# Nanobody variants against a Microvirus nonstructural protein

The target, a Microvirus nonstructural protein or possibly one domain of it: MKCGVFSIYDSAAGVFTAPTIDVTDVSAKRSFSQAVNNAGSVMGFKPSDFSLYRVGFFDVENGSIEPCVPPVQIVSADRCMKVVIDDEV

The starting nanobody, numbered sequentially along its chain: QVQLQESGGGLVQAGGSLRLSCAASGSSVGMNPVTWYRQAPGKQREWVATMRSADVPVYASSVEGRFTLSRDNAKNTVYLQMNSLKPEDTAVYYCNLLAGFRFYWGQGTQVTVSS

The two are predicted to dock like this:
């Protein structure tokens, strides 16, 4: 079974964060969206700077790592922002 | 696992300065964003500043120009230099690290600015 290796790219800093493992792109996107919408998250203040990428795969049966070249963009943080609806009091 | 320890808080006169430290273990401050928050009694927690993965800090407008972030990767520590302190800066200051899409919190350090 191959798990995805994911990282957050900060385009203002030009770097990727320390990578983490997740089973699917959908699961990683959900976790990323939750982190973006955490109160006070910097990704919520600068959402166009941050994007979730899959940088590779990790095989849990043999420990092999396969890179994604180039890394695959999953979603930008600005696409994950909760919208404040004008009809709220 | 991931642990954060704040230090450097205390009592200071208005116009004074303090330097807070956030020492991390179990995760790198060089590869993960580290954020300072503060919470005054009876108020909601407020974002103060974030040291991004590289040396790219970002500040809340209420502290920009007065507070400065720095990082020492060898000590795995992020510093918040707080200058020109005001009574409204009085709060418990928390550091927070984002790793693996999770937020890890320290216990907080009290900053009290007297007029």
């Amino acid at each position: 079974m191959k798990c995805g290796v994911f990282s957050i790219y900060d385009s203002a800093a030009g770097v990727f964060t320390a990578p983490t493992i997740d089973v699917t792109d959908v699961s990683a996107k959900r976790s990323f969206s939750q982190a973006v919408n955490n109160a006070g998250s910097v990704m919520g203040f600068k959402p166009s700077d941050f994007s979730l990428y899959r940088v590779g795969f990790f095989d849990v049966e043999n420990g092999s790592i396969e890179p994604c070249v180039p890394p695959v963009q999953i979603v930008s943080a600005d696409r994950c922002m909760k919208v404040v609806i004008d009809d709220e009091v | 696992q991931v642990q954060l320890q704040e230090s450097g808080g205390g009592l200071v006169q208005a116009g004074g300065s303090l330097r807070l430290s956030c020492a991390a273990s179990g995760s790198s401050v060089g590869m993960n964003p580290v954020t300072w928050y503060r919470q005054a009694p009876g108020k909601q927690r407020e974002w103060v500043a974030t040291m991004r993965s590289a040396d790219v800090p970002v500040y809340a407008s209420s502290v920009e120009g007065r507070f400065t972030l720095s990082r020492d990767n060898a000590k795995n520590t992020v510093y918040l230099q707080m200058n020109s302190l005001k009574p409204e800066d009085t709060a418990v200051y928390y550091c927070n690290l984002l790793a693996g899409f999770r937020f890890y919190w320290g216990q907080g350090t009290q900053v009290t600015v007297s007029s």

No measurements entered this account; every structure and outcome is a prediction.

## Variant 1

The complex between the target and the G30I, M31L, V56G, R102K variant was predicted to be far weaker than that of the parent sequence, here the starting nanobody. In the parent, M31 in CDR1 had lain against target A18 and formed a backbone hydrogen bond with it, while V56 in CDR2 touched target A13. Binder G30 and R102 had no lasting contacts. The variant could not be placed reliably, so no single change could be blamed, and all were dropped.

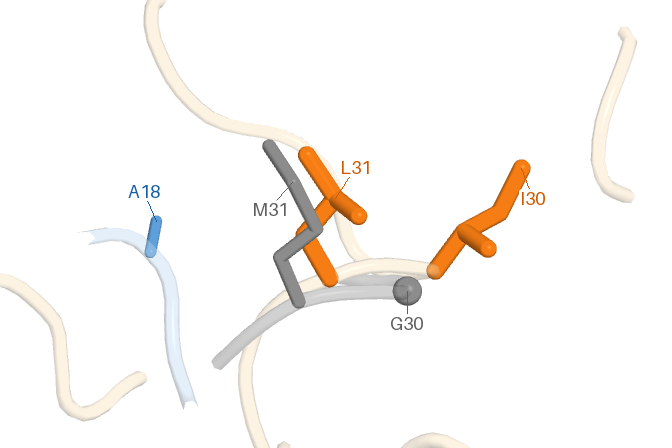
M31L and G30I near target A18, with old side chains in gray, new ones in orange and target residues in blue. Only one of the repeated predictions is pictured each time, with dashes for its possible hydrogen bonds; the text counts only contacts that most of the models share.

## Variant 2

If tested, R52Y with G100I was expected to come out far behind the parent sequence. R52 in CDR2 had formed salt bridges with target D10 and D49, and G100 in CDR3 had only grazed target T20. No dependable complex emerged. Tyrosine cannot supply the positive charge those aspartates attract, a plausible cost, although the added bulk at position 100 may also have mattered.

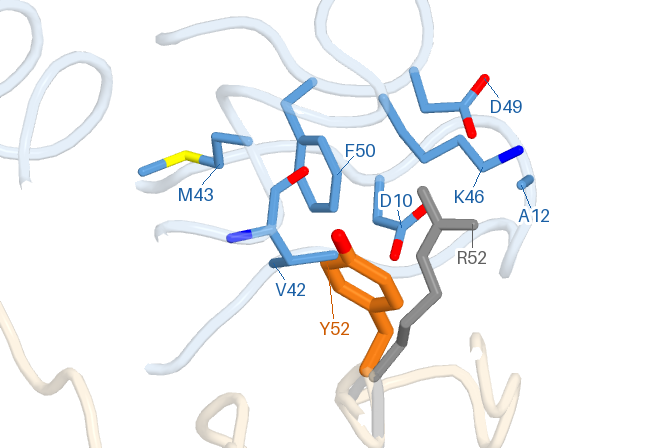
R52Y laid onto the parent's pose, near target D10, K46, D49 and F50.

## Variant 3

The P33G, T50I, S53G, G100R mutant was predicted to bind much less avidly than the parent sequence. Binder P33 had rested on target T17, and binder T50 on target V42. Binder S53 and G100 had been at the fringe of the interface. The new glycines may have loosened CDR1 and CDR2, but with no trustworthy placement of the variant, that remained a guess.

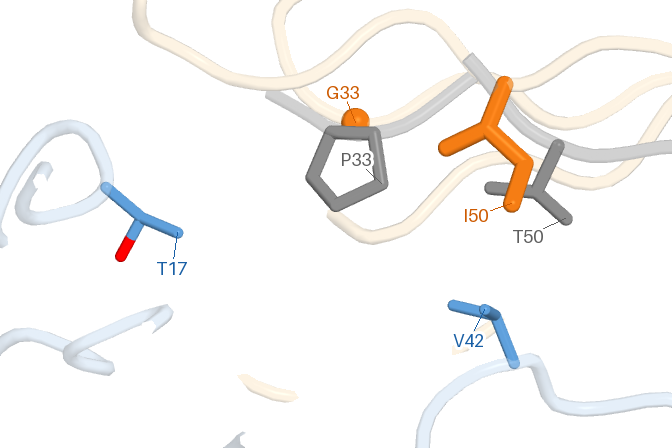
T50I and P33G beside target T17 and V42.

## Variant 4

Applied to the parent sequence, M31N, R52K, S53W and F101I strongly disfavored binding in the prediction. F101 in CDR3 had sat in a largely hydrophobic pocket between target strand residues I8, T20 and L52 and helix residues S31 and F32. Isoleucine might fill it less well, and lysine at binder position 52 keeps arginine's charge without its broad hydrogen-bonding group. The binding arrangement was too uncertain to separate these effects from the other changes.

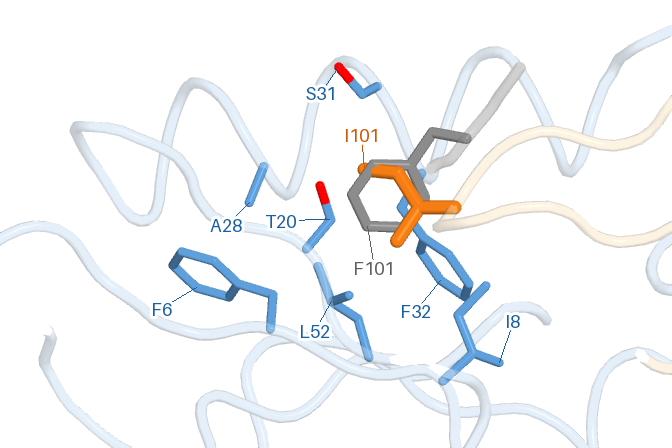
F101I among target F6, I8, T20, A28, S31, F32 and L52.

## Variant 5

The modelled complex with the N32R, G100K variant was far weaker than the parent's. Binder N32 had only brushed target T17 and A18, and binder G100 target T20, so lost contacts did not explain the result. Once more, no credible pose was found. Every replacement of G100 so far had accompanied a large setback, suggesting that CDR3 needed glycine's small size or flexibility there.

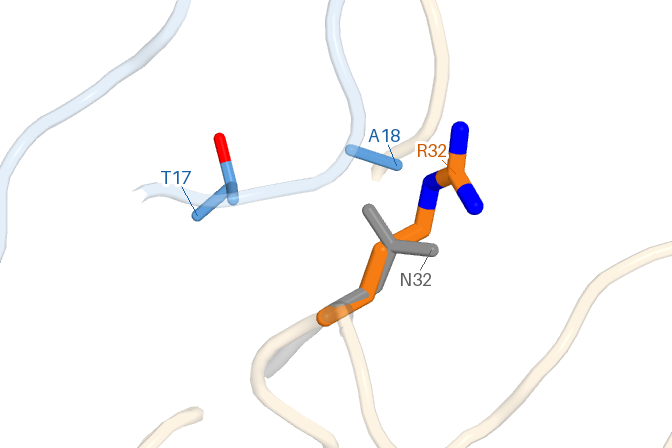
N32R laid onto the parent's pose, beside target T17 and A18.

## Variant 6

P33F with V56Y was expected to finish ahead of the parent sequence in a binding test. Where binder P33 had touched target T17, the new phenylalanine reached the hydrophobic target residues V42 and F50. Binder Y56 kept valine's contact with target A13 and extended it to A12.

The larger rings probably buried more nonpolar surface, though their contributions could not be separated. The gain came even though binder M31 lost its hold on target A18. This variant became the parent sequence.

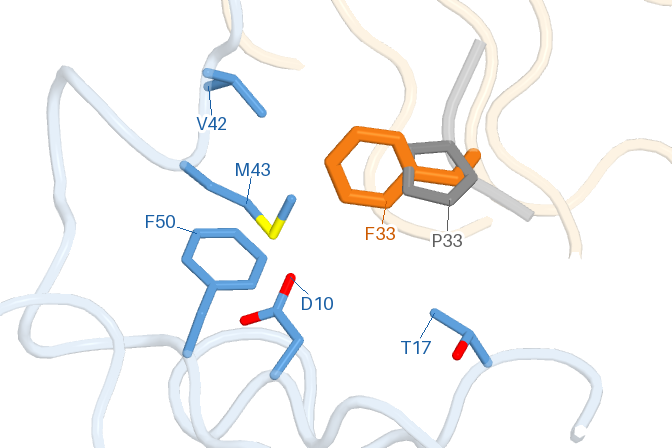
P33F near target T17, V42, M43 and F50.

## Variant 7

The T50W, S53L mutant was predicted to bind about as well as the parent sequence. Binder W50 added target F50 to the existing contact with V42, and binder L53 added target T17 to V15. Binder M31 also recovered its hydrogen bond to target A18, while binder F101 lost touch with target F6. The extra contacts brought no clear benefit, and neither change was kept.

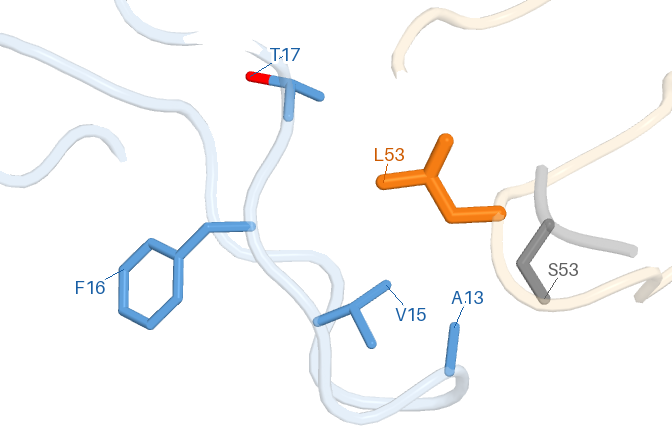
S53L beside target A13, V15, F16 and T17.

## Variant 8

Together, M31G, V58E and F103I favored binding in the model. Binder G31 restored the backbone hydrogen bond to target A18, an interaction that needs no side chain. In CDR2, E58 formed a salt bridge with target K46, whereas valine had scarcely reached target V42. In CDR3, I103 gave up phenylalanine's contact with target A35 and settled along the target loop at N38, G40 and S41.

Binder F33 also picked up target T17 and M43. Any of these could have helped, and all the changes passed into the new parent sequence.

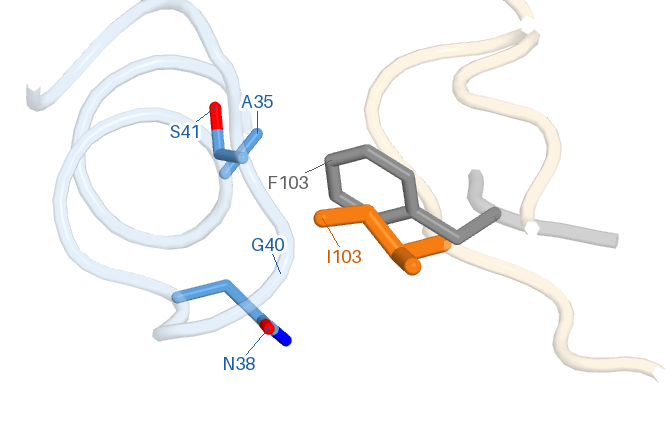
F103I beside target A35, N38, G40 and S41.

## Variant 9

The S53G, A54E, A99V, R102N variant was predicted to form a tighter complex than the parent sequence. Binder position 53 lost its contact with target T17, and position 54 its contact with target V15. Binder positions 99 and 102 had no stable partner before or after. Elsewhere, binder F101 gained target A28 and lost F6, and binder L98 left target M43.

These contacts did not account for the gain, which may have come from loop shape or overall charge. The variant became the parent sequence.

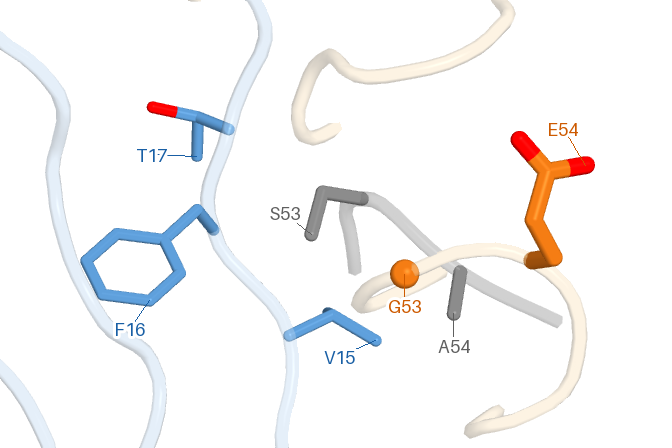
S53G and A54E near target V15, F16 and T17.

## Variant 10

If tested, F33M with P57I was expected to outperform the parent sequence. Binder M33 kept target M43 and F50 but released T17 and V42, while binder position 57 stayed out of contact. Binder T35 now met target V42, and framework R45 hydrogen-bonded to the backbone of target A39. An unfavorable approach between the positive charges of binder R52 and target K46 disappeared, as did binder E58's packing against K46.

Flexible methionine may have let the surfaces settle together better, although P57I could also have reshaped CDR2. Both changes were carried into the new parent sequence.

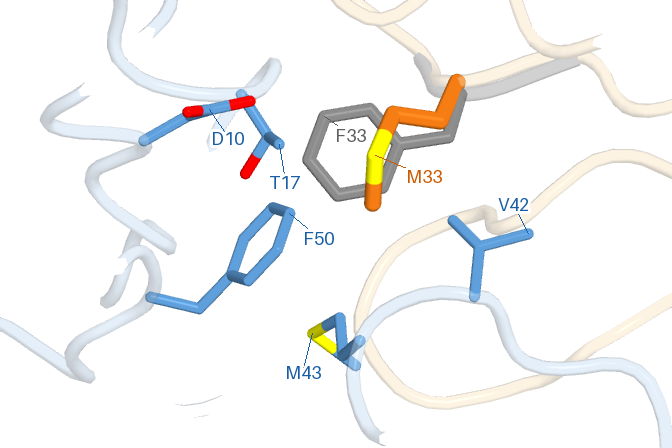
F33M near target T17, V42, M43 and F50.

## Variant 11

The G31T, Y56W, N96Q, I103V mutant was predicted to bind far less avidly than the parent sequence. Binder T31 lost the backbone hydrogen bond to target A18, and the shorter V103 kept target N38 but no longer reached G40 or S41. Binder W56 still covered target A12 and A13, and binder Q96 preserved asparagine's hydrogen bond to the backbone of target G40. Positions 31 and 103 were therefore the likelier sources of the loss.

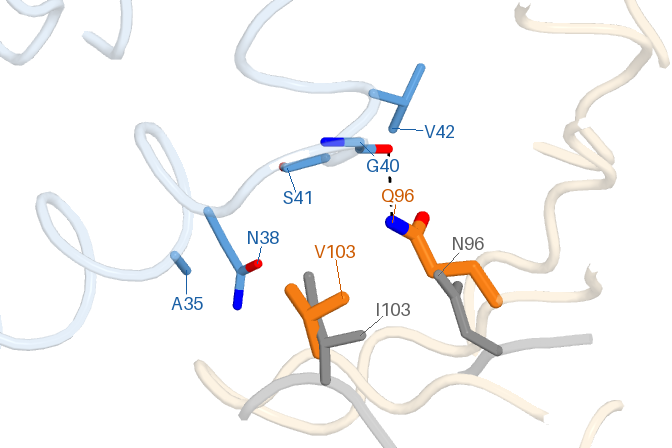
I103V and N96Q beside target N38, G40, S41 and V42.

## Variant 12

Applied to the parent sequence, G53I and F101L were computed to disfavor binding heavily. Binder I53 gained contacts with target V15 and T17, while L101 stayed in the pocket but fell short of target L52. Binder M33, T35 and R45 also lost their respective contacts with target M43, V42 and A39. Since leucine at position 53 had been tolerated in variant 7, the incompletely filled pocket seemed the stronger explanation.

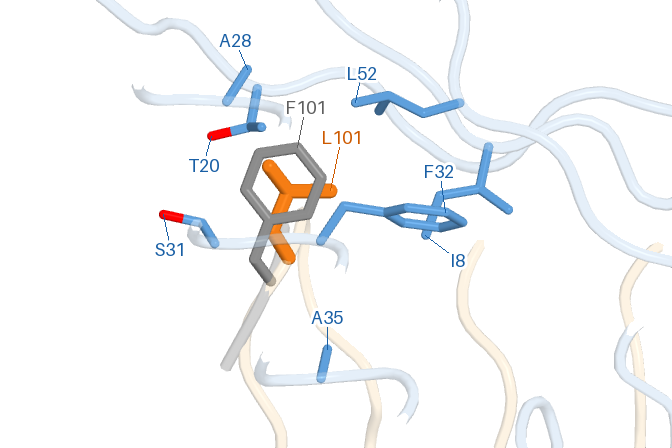
F101L among target I8, T20, A28, S31, F32 and L52.

## Variant 13

The predicted complex with the R52V, F101V variant was much weaker than the parent's. Binder R52 had paired with target D10 and D49 and leaned on F50, while binder F101 had occupied the pocket. Valine offers neither the charge of one nor the volume of the other, which probably explained why no convincing pose remained.

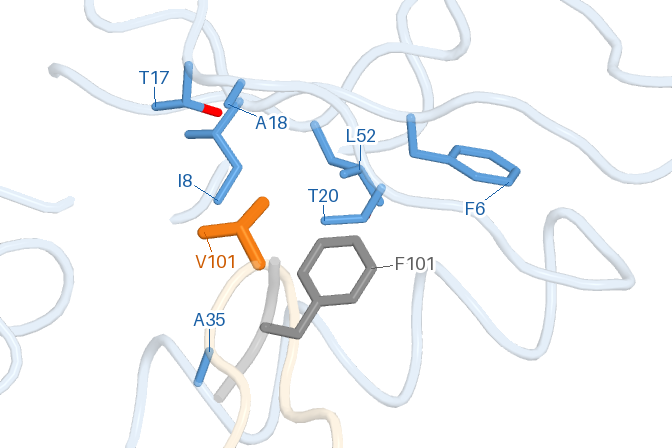
F101V near target F6, I8, T20 and L52.

## Variant 14

G31Y with Y56V was expected to fall far behind the parent sequence if tested. Binder Y31 lost the backbone hydrogen bond and only skimmed target A18, perhaps because its ring hindered a close approach. Binder V56 retained target A13 but could not span to A12. Either loss could have contributed.

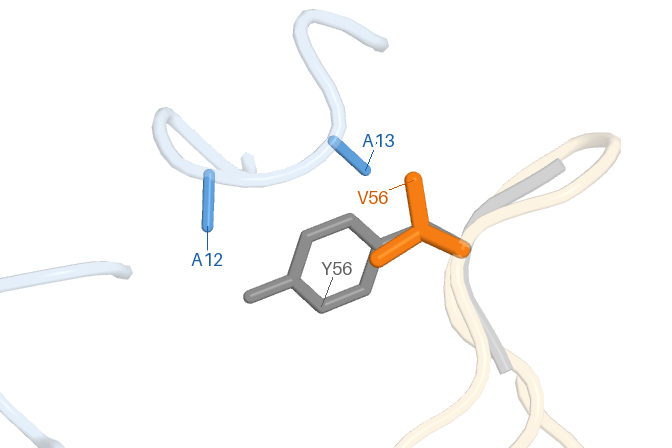
Y56V beside target A12 and A13.

## Variant 15

The G31T, T50V, N96Y, I103R mutant was predicted to bind much more weakly than the parent sequence. This time binder T31 kept the hydrogen bond to target A18, so threonine did not necessarily break it, and binder V50 still touched target V42. However, binder Y96 lost the hydrogen bond to target G40, R103 held only target N38, and R45 let go of target A39. The loosened grip on this target loop was a likely cause.

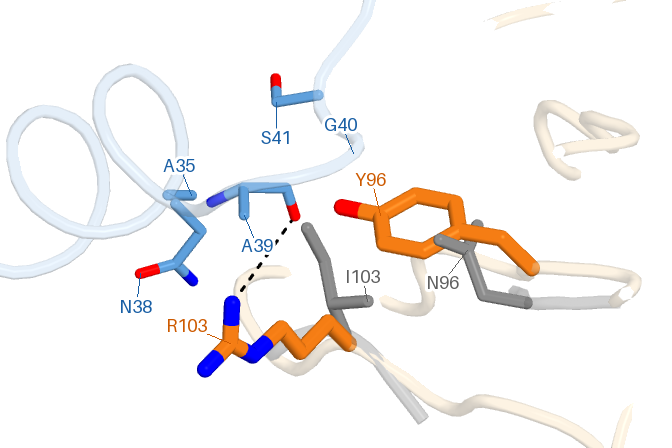
I103R and N96Y beside target N38, A39, G40 and S41.

## Variant 16

In the model, R52F and Y56V sharply disfavored binding relative to the parent sequence. Binder F52 lay against target D10, V42 and F50 but could form no salt bridges, and binder V56 again missed target A12. Binder T35 and T50 both lost target V42. Hydrophobic contact apparently could not replace charge pairing, though Y56V may have shared the responsibility.

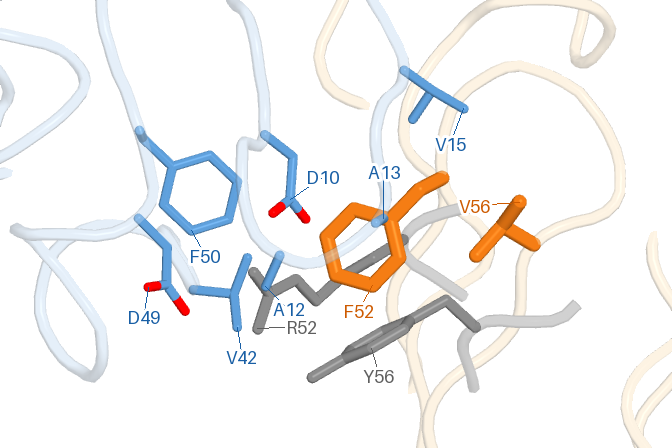
R52F and Y56V near target D10, A12, A13, D49 and F50.

## Variant 17

The N32W, R52Y variant was predicted to form a far weaker complex than the parent sequence. Binder W32 made firmer contact with target A18. Binder Y52 hydrogen-bonded to target D10 and touched A13, V15 and F50, but the salt bridges were gone, as were the contacts of binder T35 and T50 with target V42. As with the other replacements of R52, new contacts seemed unable to make up for the arginine.

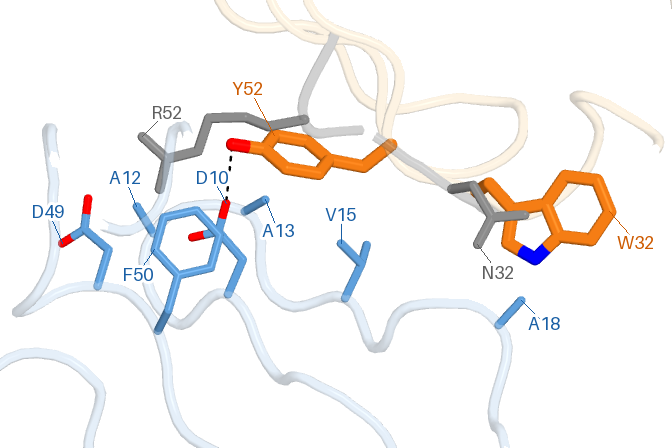
R52Y and N32W near target D10, A13, V15, A18, D49 and F50.

## The final design and what the target wants

Variant 10 was the best overall, with a confidently modelled interface and far better predicted binding than the start. It carried M31G, P33M, S53G, A54E, V56Y, P57I, V58E, A99V, R102N and F103I.

Its sequence: QVQLQESGGGLVQAGGSLRLSCAASGSSVGGNMVTWYRQAPGKQREWVATMRGEDYIEYASSVEGRFTLSRDNAKNTVYLQMNSLKPEDTAVYYCNLLVGFNIYWGQGTQVTVSS

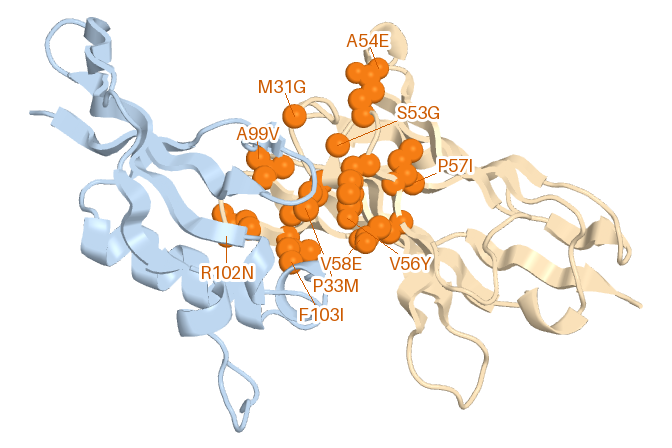
The whole final complex, with the target in pale blue, the binder in pale orange and side chains that differ from the start as orange spheres.

The predictions favored keeping binder R52 against target D10 and D49, and binder F101 in the pocket formed by target I8, T20, A28, S31, F32 and L52. Every variant that replaced either fared far worse, although each also carried other changes.

Around these anchors, the models favored hydrophobic methionine at binder position 33 against target M43 and F50, tyrosine at 56 across target A12 and A13, and glycine at 31 for backbone pairing with target A18. The target loop from N38 to S41 was best served by isoleucine at binder position 103, with binder Y37, R45 and N96 hydrogen-bonding to its backbone. Binder T35 and T50 covered target V42, and framework W47 met target F45.

The predictions argued against removing the arginine at binder position 52, shrinking the side chains at 56 or 101, and adding bulk at 32 or 100. Simply enlarging positions 50 and 53 added contacts without improving predicted binding.